Minibinder replacements against a Spirosoma SH3 domain-containing protein

The target is an SH3 domain-containing protein from Spirosoma, or possibly one domain of it: MTDINLHDAEITGIEHDEASQELILKATHPSGEKYQIVFLTVEWWELCSFGVQNVLFSIAPFDKHSLTKGIIVDQDIPDQYAKMVSEGDYVFFIIKASIGLEGWVLAAEMRIDPV

The starting design is an 81-residue helical minibinder: NEEEGLSPQERRRFRMEKRSRAKQRERDRLKQRLFDAIEQGNFEEARAVEAEVIELFGPRVLEIMLRQVARMLREERRERQ

The predicted pose of the binder on its target:
């Protein structure tokens, strides 16, 4: 899978489409190009600090092969969600902020969509 | 203990908010250093702060911070007049 560098993306909106099980972050690339970060088959999330200005530092995926005990303890990941990652097709996405919005998302996949 | 009596979910939220506030304080400290350096004409220090902001937060955060510093400098001039 090709990784897209999300560093410095500005987040201007959050949308949950319950019918499609999608969590959508509306993003602007530093060049000004708009796109969406879409979490597919979203199960749960804990997000905070969404404000007037939100600048991503990174979004890091942790699947059953990469979610270690050290990461679970360090990031305070709930045991029930760590189990869903280890036993299934879920991925734990950690959203780190330079400014504003941060937290985590438990979903099957993350996709970058043009707007 | 600031976490005493919190549920697991509340504790995670508290810790996330605490980290967010710490990052804000660091950005504010760097912003003040940048303002002071520019006001004093200390270009070497200003460039050092700009490099540190890029390293810690990235070029976009520096761009935002420079606009804020420009506003602070304009406000200082009005207060002196």
């Amino acid at each position: 899978m090709t990784d897209i560098n999300l560093h410095d993306a500005e987040i201007t909106g959050i949308e949950h489409d319950e019918a499609s099980q999608e969590l959508i972050l509306k993003a602007t690339h530093p060049s000004g190009e708009k796109y969406q970060i879409v979490f597919l088959t979203v199960e749960w999330w804990e997000l905070c600090s969404f404000g007037v200005q939100n600048v991503l530092f990174s979004i890091a995926p942790f699947d059953k092969h990469s979610l270690t005990k050290g990461i679970i303890v360090d990031q305070d990941i709930p045991d029930q969600y760590a189990k869903m990652v280890s036993e299934g097709d879920y991925v734990f996405f950690i959203i780190k902020a330079s400014i504003g919005l941060e937290g985590w998302v438990l979903a099957a996949e993350m996709r970058i969509d043009p707007v | 203990n600031e976490e005493e009596g919190l549920s697991p979910q509340e504790r995670r939220r508290f810790r996330m908010e605490k980290r967010s506030r710490a990052k804000q304080r660091e950005r504010d400290r760097l912003k003040q250093r940048l303002f002071d350096a520019i006001e004093q004409g200390n270009f070497e220090e200003a460039r050092a702060v700009e490099a540190e902001v890029i390293e810690l937060f990235g070029p976009r955060v520096l761009e935002i911070m420079l606009r804020q510093v420009a506003r602070m400098l304009r406000e200082e001039r009005r207060e002196r007049q």

The site spans strands and loops of the target and is rich in acidic residues. The binder's first helix lies along target Glu46, Cys48, Ser49, Asp76, Pro78 and Glu102 and reaches the stretch from Ala97 to Ile99. The end of its second helix meets target Ser98, and its third helix faces target Asp8, Glu10, Gln53, Val55 and Ile99. All structures and binding changes here come from computation, and none has been measured.

Each step makes a replacement in the binder and is compared with the running best, initially the starting design.

1. What does E17D, in the first helix, do? Prediction: binding is much weaker. Binder Glu17 only grazes target Cys48, yet with aspartate the model cannot place the binder reliably. Aspartate keeps the charge but is shorter and less favorable in a helix, which may matter. So faint a contact does not explain the loss.

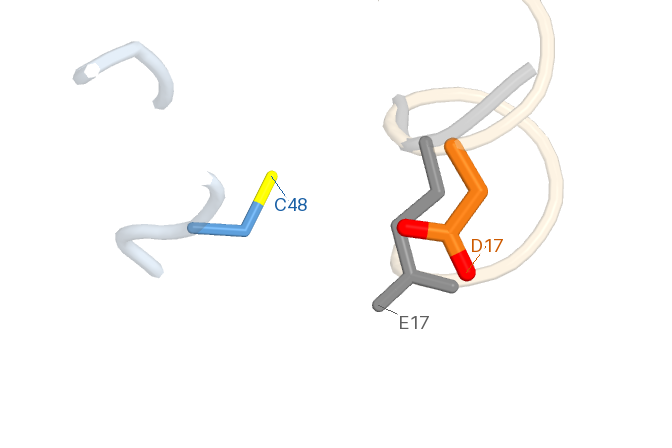
E17D beside target Cys48, with the old side chain gray, the new one orange and the target's residues blue. The close-ups each come from a single predicted structure, whose polar contacts are dashed; the discussion ignores those that don't recur across predictions.

2. How does I64N, in the third helix, fare? Prediction: affinity falls sharply. Binder Ile64 rests against target Gln53, and the asparagine variant has no dependable bound arrangement. A small polar amide is probably a poor substitute for a branched hydrocarbon surface here.

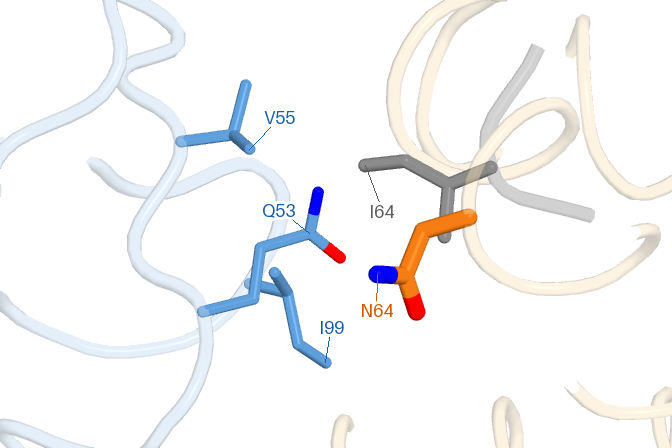
I64N with target Gln53, Val55 and Ile99.

3. What follows from R60H, also in the third helix? Prediction: binding is reduced. Binder Arg60 forms a salt bridge with target Glu10, lies against Asp8 and Val55, and hydrogen-bonds to Asp8 through its own backbone. With histidine, the binder's placement becomes uncertain. This shorter, mostly neutral side chain likely serves the acidic patch less well.

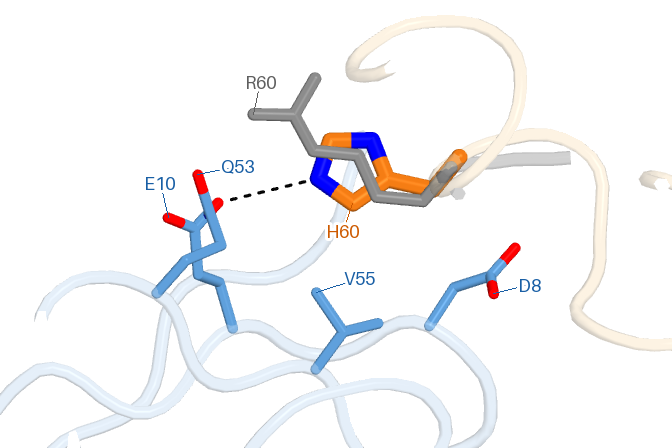
R60H with target Asp8, Glu10, Gln53 and Val55.

4. What is the effect of M16Y, in the first helix? Prediction: binding is essentially unchanged. Binder Met16 sits on target Cys48. Tyrosine keeps that contact and extends to target Glu102, Gly103 and Trp104. There seems to be room for a ring, but the wider contact brings no predicted gain, and Met16 stays.

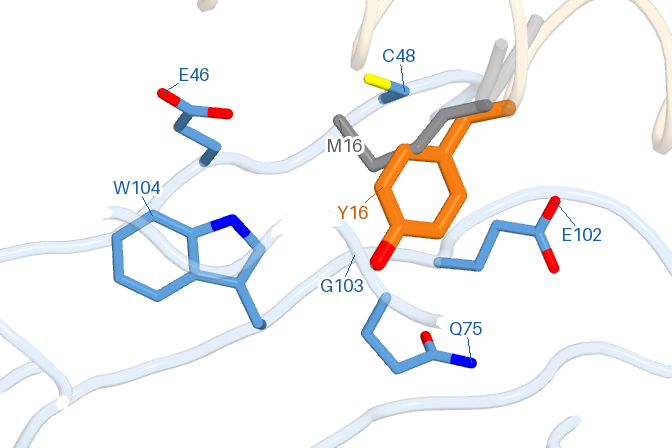
M16Y with target Cys48, Glu102, Gly103 and Trp104 among the residues shown.

5. How about R15K, one position earlier? Prediction: the replacement is tolerated, with no gain. Lysine preserves the salt bridge that binder Arg15 makes with target Asp76, and binder Glu17 settles against target Cys48. Either positive side chain appears to suffice, and the running best keeps arginine.

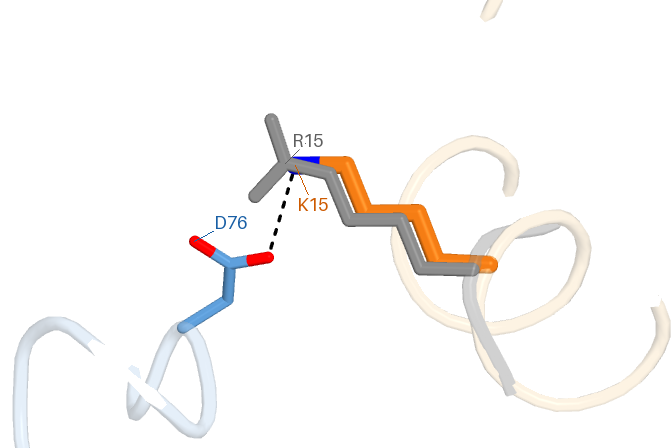
R15K with target Asp76.

6. What does I64Q do? Prediction: binding is weaker. Where binder Ile64 leans on target Gln53, glutamine leaves the complex without a well-defined arrangement. The predicted loss is smaller than with asparagine, perhaps because glutamine has a longer hydrocarbon stem and suits helices better. Both results suggest a preference for a nonpolar side chain.

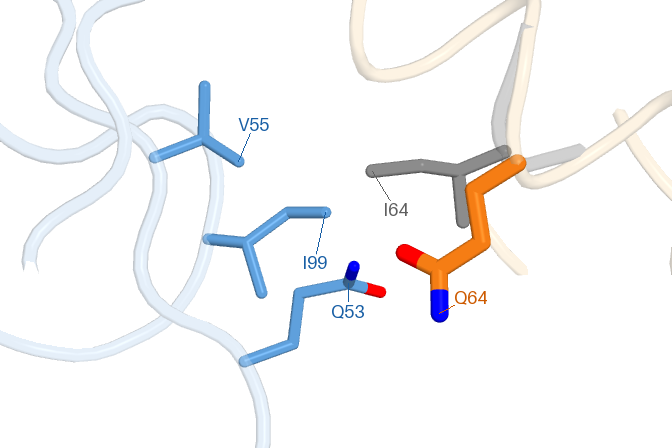
I64Q with target Gln53, Val55 and Ile99.

7. What comes of R47E, in the second helix? Prediction: affinity stays about level. Neither arginine nor glutamate at binder position 47 makes a lasting contact with the target, which probably explains why even a charge reversal matters so little. It is not carried forward.

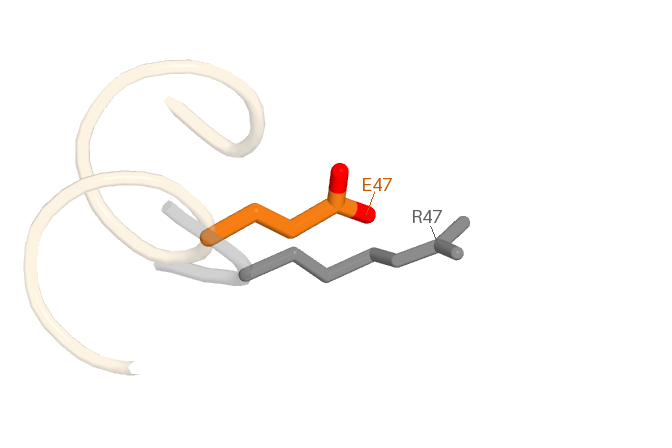
R47E, with no target residue near enough to be drawn.

8. How does R60K fare? Prediction: affinity rises. Lysine retains the salt bridge to target Glu10, the backbone hydrogen bond to Asp8 and the packing against Asp8 and Val55, and it now packs against Glu10 too. Taken with the histidine result, this suggests that the patch suits a long, positive side chain, with slender lysine fitting more closely. R60K enters the running best.

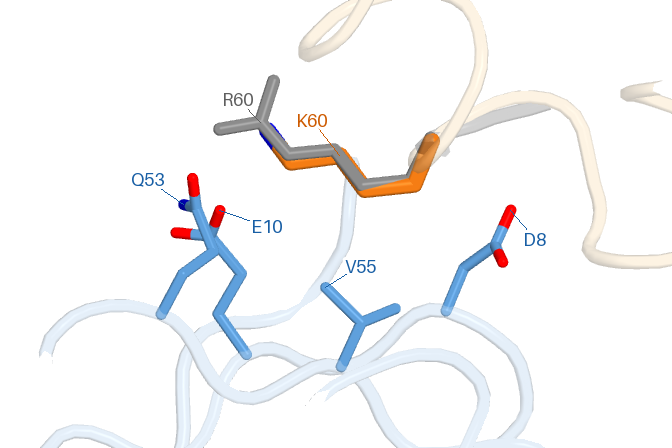
R60K with target Asp8, Glu10, Gln53 and Val55.

9. What happens with E17F? Prediction: the replacement is severely damaging. In the running best, binder Glu17 lies against target Cys48, whereas phenylalanine yields no reliable model of the complex. A ring might seem a good partner for cysteine, but the smaller aspartate also fares badly, so bulk alone cannot account for this position's sensitivity.

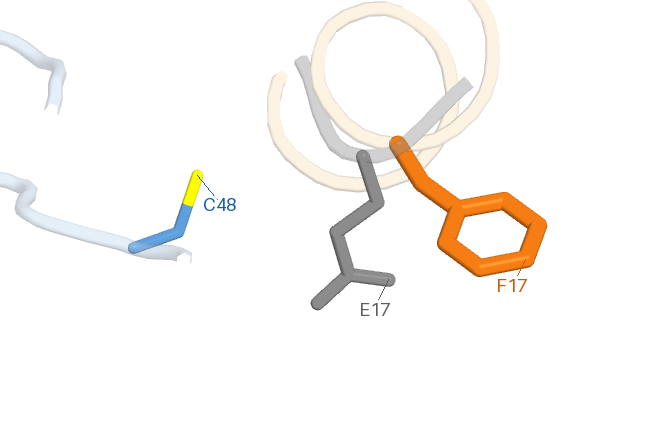
E17F beside target Cys48.

10. What does R12N, in the first helix, bring? Prediction: binding is about the same. Binder Arg12 forms a salt bridge with target Glu46 and packs against Asp76 and Pro78. Asparagine stays on Pro78 and hydrogen-bonds to target Trp104 and the backbone of Gln75 and Asp76. Meanwhile, binder Arg13 takes over the bridge to Glu46, binder Arg15 packs against Asp76, and binder Met16 reaches target Gly103. These adjustments plausibly offset the lost arginine. The running best keeps Arg12.

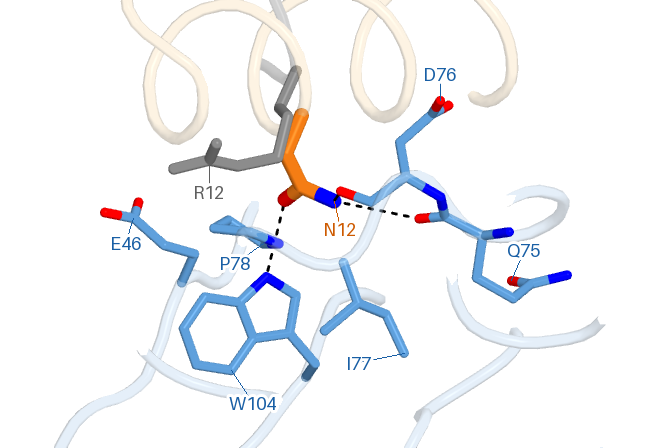
R12N with target Glu46, Gln75, Asp76, Pro78 and Trp104 among the residues shown.

11. And R13Q, at the next position? Prediction: binding is improved. Both arginine and glutamine merely brush target Leu47 and Cys48, so the local contacts do not explain the gain. Binder Arg11 does acquire a salt bridge to target Asp76, hinting at an indirect effect on how the helix sits. R13Q joins R60K in the running best.

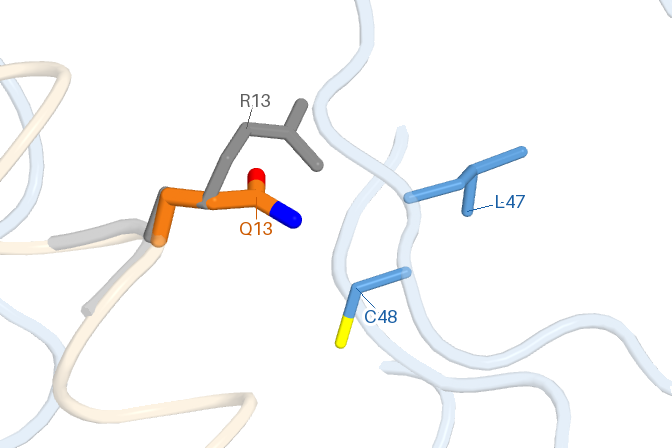
R13Q with target Leu47 and Cys48.

12. What is the result of E17K? Prediction: it is expected to reduce affinity greatly. Binder Glu17 rests on target Cys48, and with lysine the model finds no convincing placement. Shortening this side chain, making it aromatic and reversing its charge all bring large predicted losses. Glutamate's length and charge may both be needed, though the contacts do not show why.

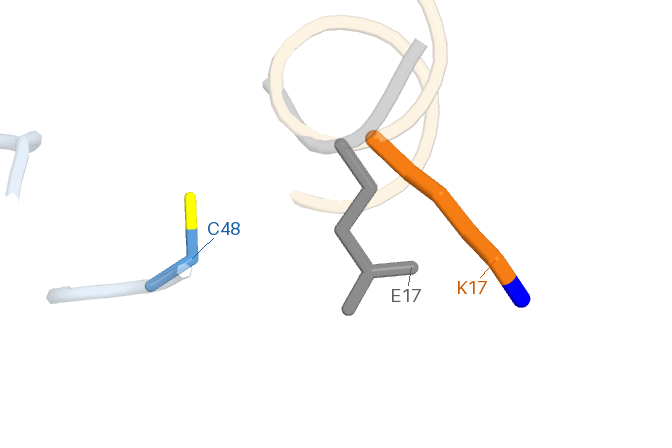
E17K beside target Cys48.

13. How does R11H, in the first helix, turn out? Prediction: affinity falls. Binder Arg11 pairs with target Asp76 in the running best, while histidine makes no persistent contact with the target. It probably lacks the reach and steady positive charge to maintain that salt bridge.

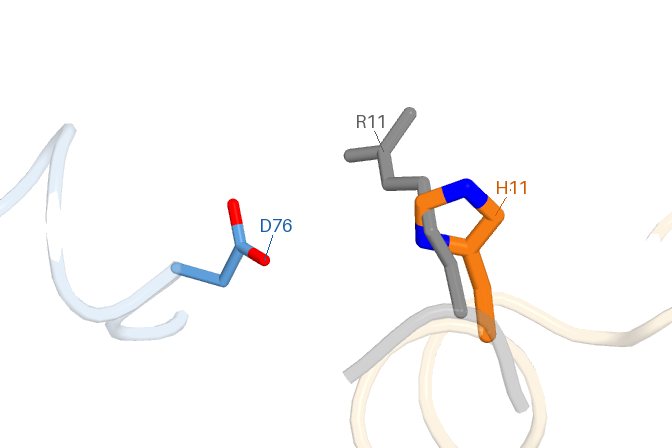
R11H with target Asp76.

14. What does S20Y do, farther along that helix? Prediction: binding is far weaker. Binder Ser20 hydrogen-bonds to target Ser49, and the tyrosine variant cannot be positioned with confidence. Both side chains carry a hydroxyl, but tyrosine holds it at the end of a large ring that likely crowds this close approach.

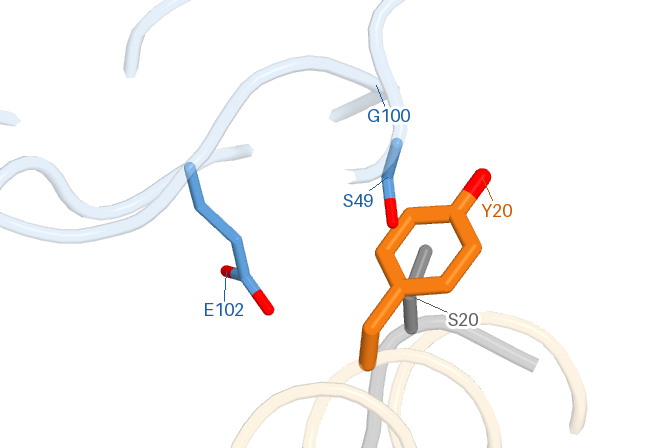
S20Y with target Ser49, Gly100 and Glu102.

15. What follows from R12M? Prediction: binding is greatly reduced. Methionine packs against target Asp76, Ile77, Pro78, Phe92 and Trp104 but gives up Arg12's salt bridge to Glu46. Binder Arg11 also loses its bridge to Asp76, although binder Arg15 gains packing on Asp76 and binder Met16 on target Gly103. Unlike asparagine, methionine forms no hydrogen bonds here, which suggests that extra packing cannot replace polar attachment.

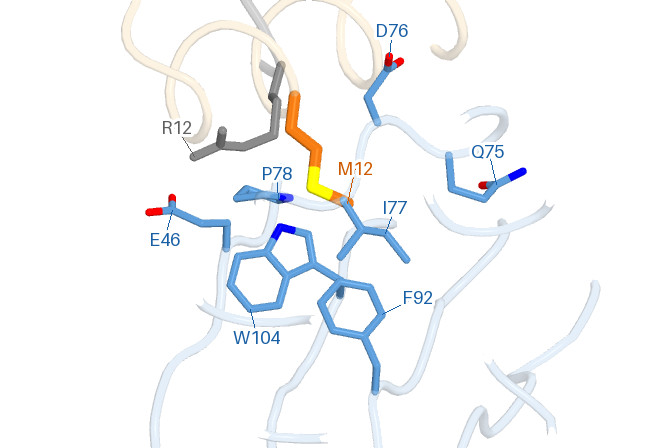
R12M with target Glu46, Asp76, Ile77, Pro78, Phe92 and Trp104 among the residues shown.

16. How does P59G, at the start of the third helix, fare? Prediction: it is expected to enhance affinity. Binder Pro59 scarcely reaches target Asp8, whereas glycine hydrogen-bonds to it through the binder's backbone. Proline has no backbone NH to donate, so freeing that group near a carboxylate is a plausible source of the gain. Binder Glu17 loses its packing on target Cys48, and binder Ser20 its bond to target Ser49, yet P59G is carried into the running best.

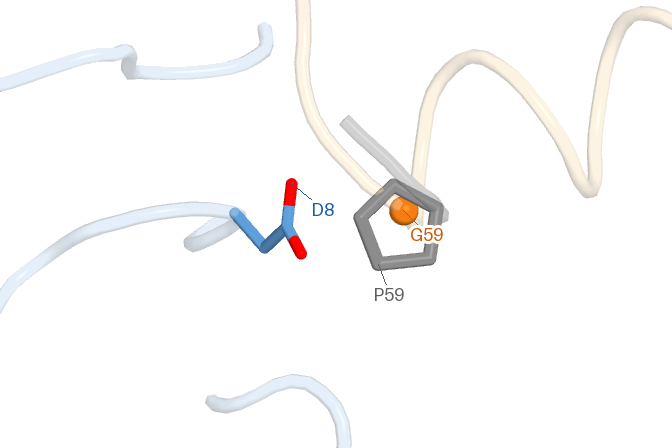
P59G with target Asp8.

17. What is the effect of R12K? Prediction: affinity drops steeply. In the running best, binder Arg12 packs against target Glu46, Asp76 and Pro78, bridges to Glu46 and hydrogen-bonds to the Asp76 backbone. Lysine keeps all of this except the Pro78 contact, a modest difference for so large a loss. One reading fits asparagine, methionine and lysine alike: the position needs polar bonding and Pro78 packing together.

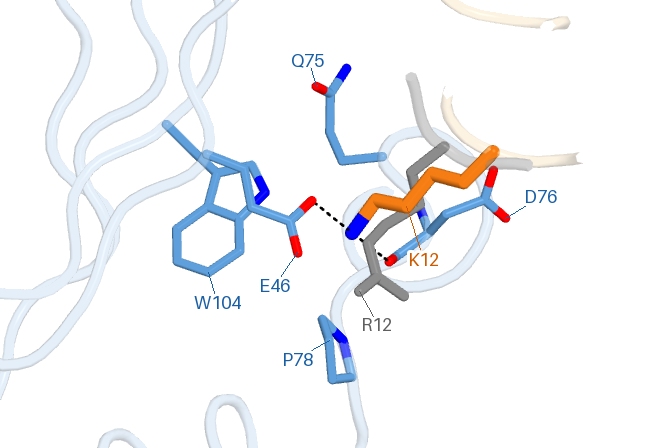
R12K with target Glu46, Gln75, Asp76, Pro78 and Trp104.

18. What does D28E, in the first helix, do? Prediction: binding is effectively unchanged. Neither acidic side chain holds a contact with the target. Binder Ser20 regains its hydrogen bond to target Ser49 without a predicted benefit, so the tyrosine result probably reflects size more than the loss of that bond. Asp28 stays.

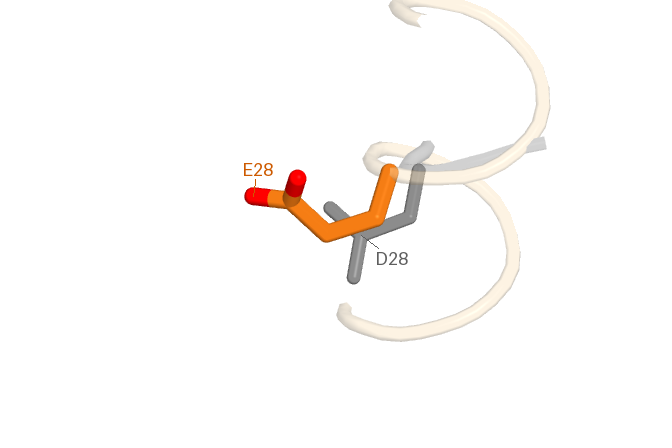
D28E, with no target residue within drawing range.

The best design overall carries R13Q/P59G/R60K. Its predicted binding is much stronger than that of the starting design, and its interface is modelled with confidence: NEEEGLSPQERRQFRMEKRSRAKQRERDRLKQRLFDAIEQGNFEEARAVEAEVIELFGGKVLEIMLRQVARMLREERRERQ

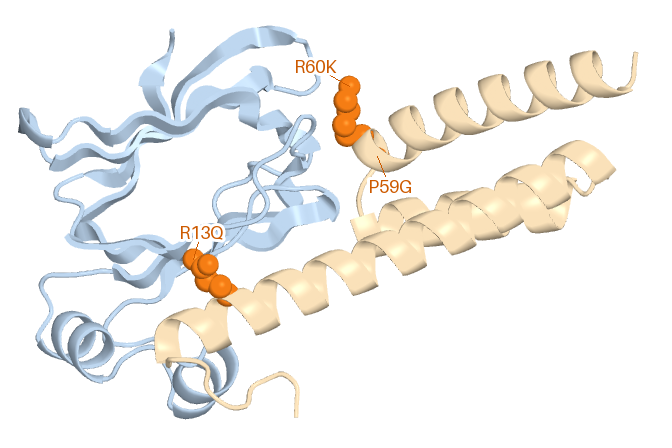
The whole final complex, with the target pale blue, the binder pale orange and the side chains that differ from the start as orange spheres.

What does this target want from a binder? The predictions favor positive side chains matched individually to its acidic patches. Lysine is preferred at binder position 60, against target Asp8, Glu10 and Val55, with Gly59 offering a backbone hydrogen bond to Asp8. Arginine suits binder position 12, where it combines polar bonds to target Glu46 and Asp76 with packing on Pro78. Asparagine is tolerated there, but was tried only while Arg13 was available to pair with Glu46. Near Asp76, arginine is favored over histidine at binder position 11, although its salt bridge is not a steady feature of the final model, and position 15 accepts arginine or lysine.

The predictions also favor nonpolar Ile64 against target Gln53, methionine or tyrosine at binder position 16 against target Cys48, and small Ser20. Gln13 and Glu17 are preferred for reasons their contacts leave unclear. Binder Lys23, Arg27, Phe57 and Val61 hold the target's Ala97 to Ile99 stretch and Glu102, but were never varied, so their preferences are unknown.

The computed results argue against histidine at binder positions 11 and 60, methionine or lysine at 12, aspartate, phenylalanine or lysine at 17, a bulky ring at 20 and polar amides at 64. Keeping a charge or adding contacts is not enough to ensure strong predicted binding.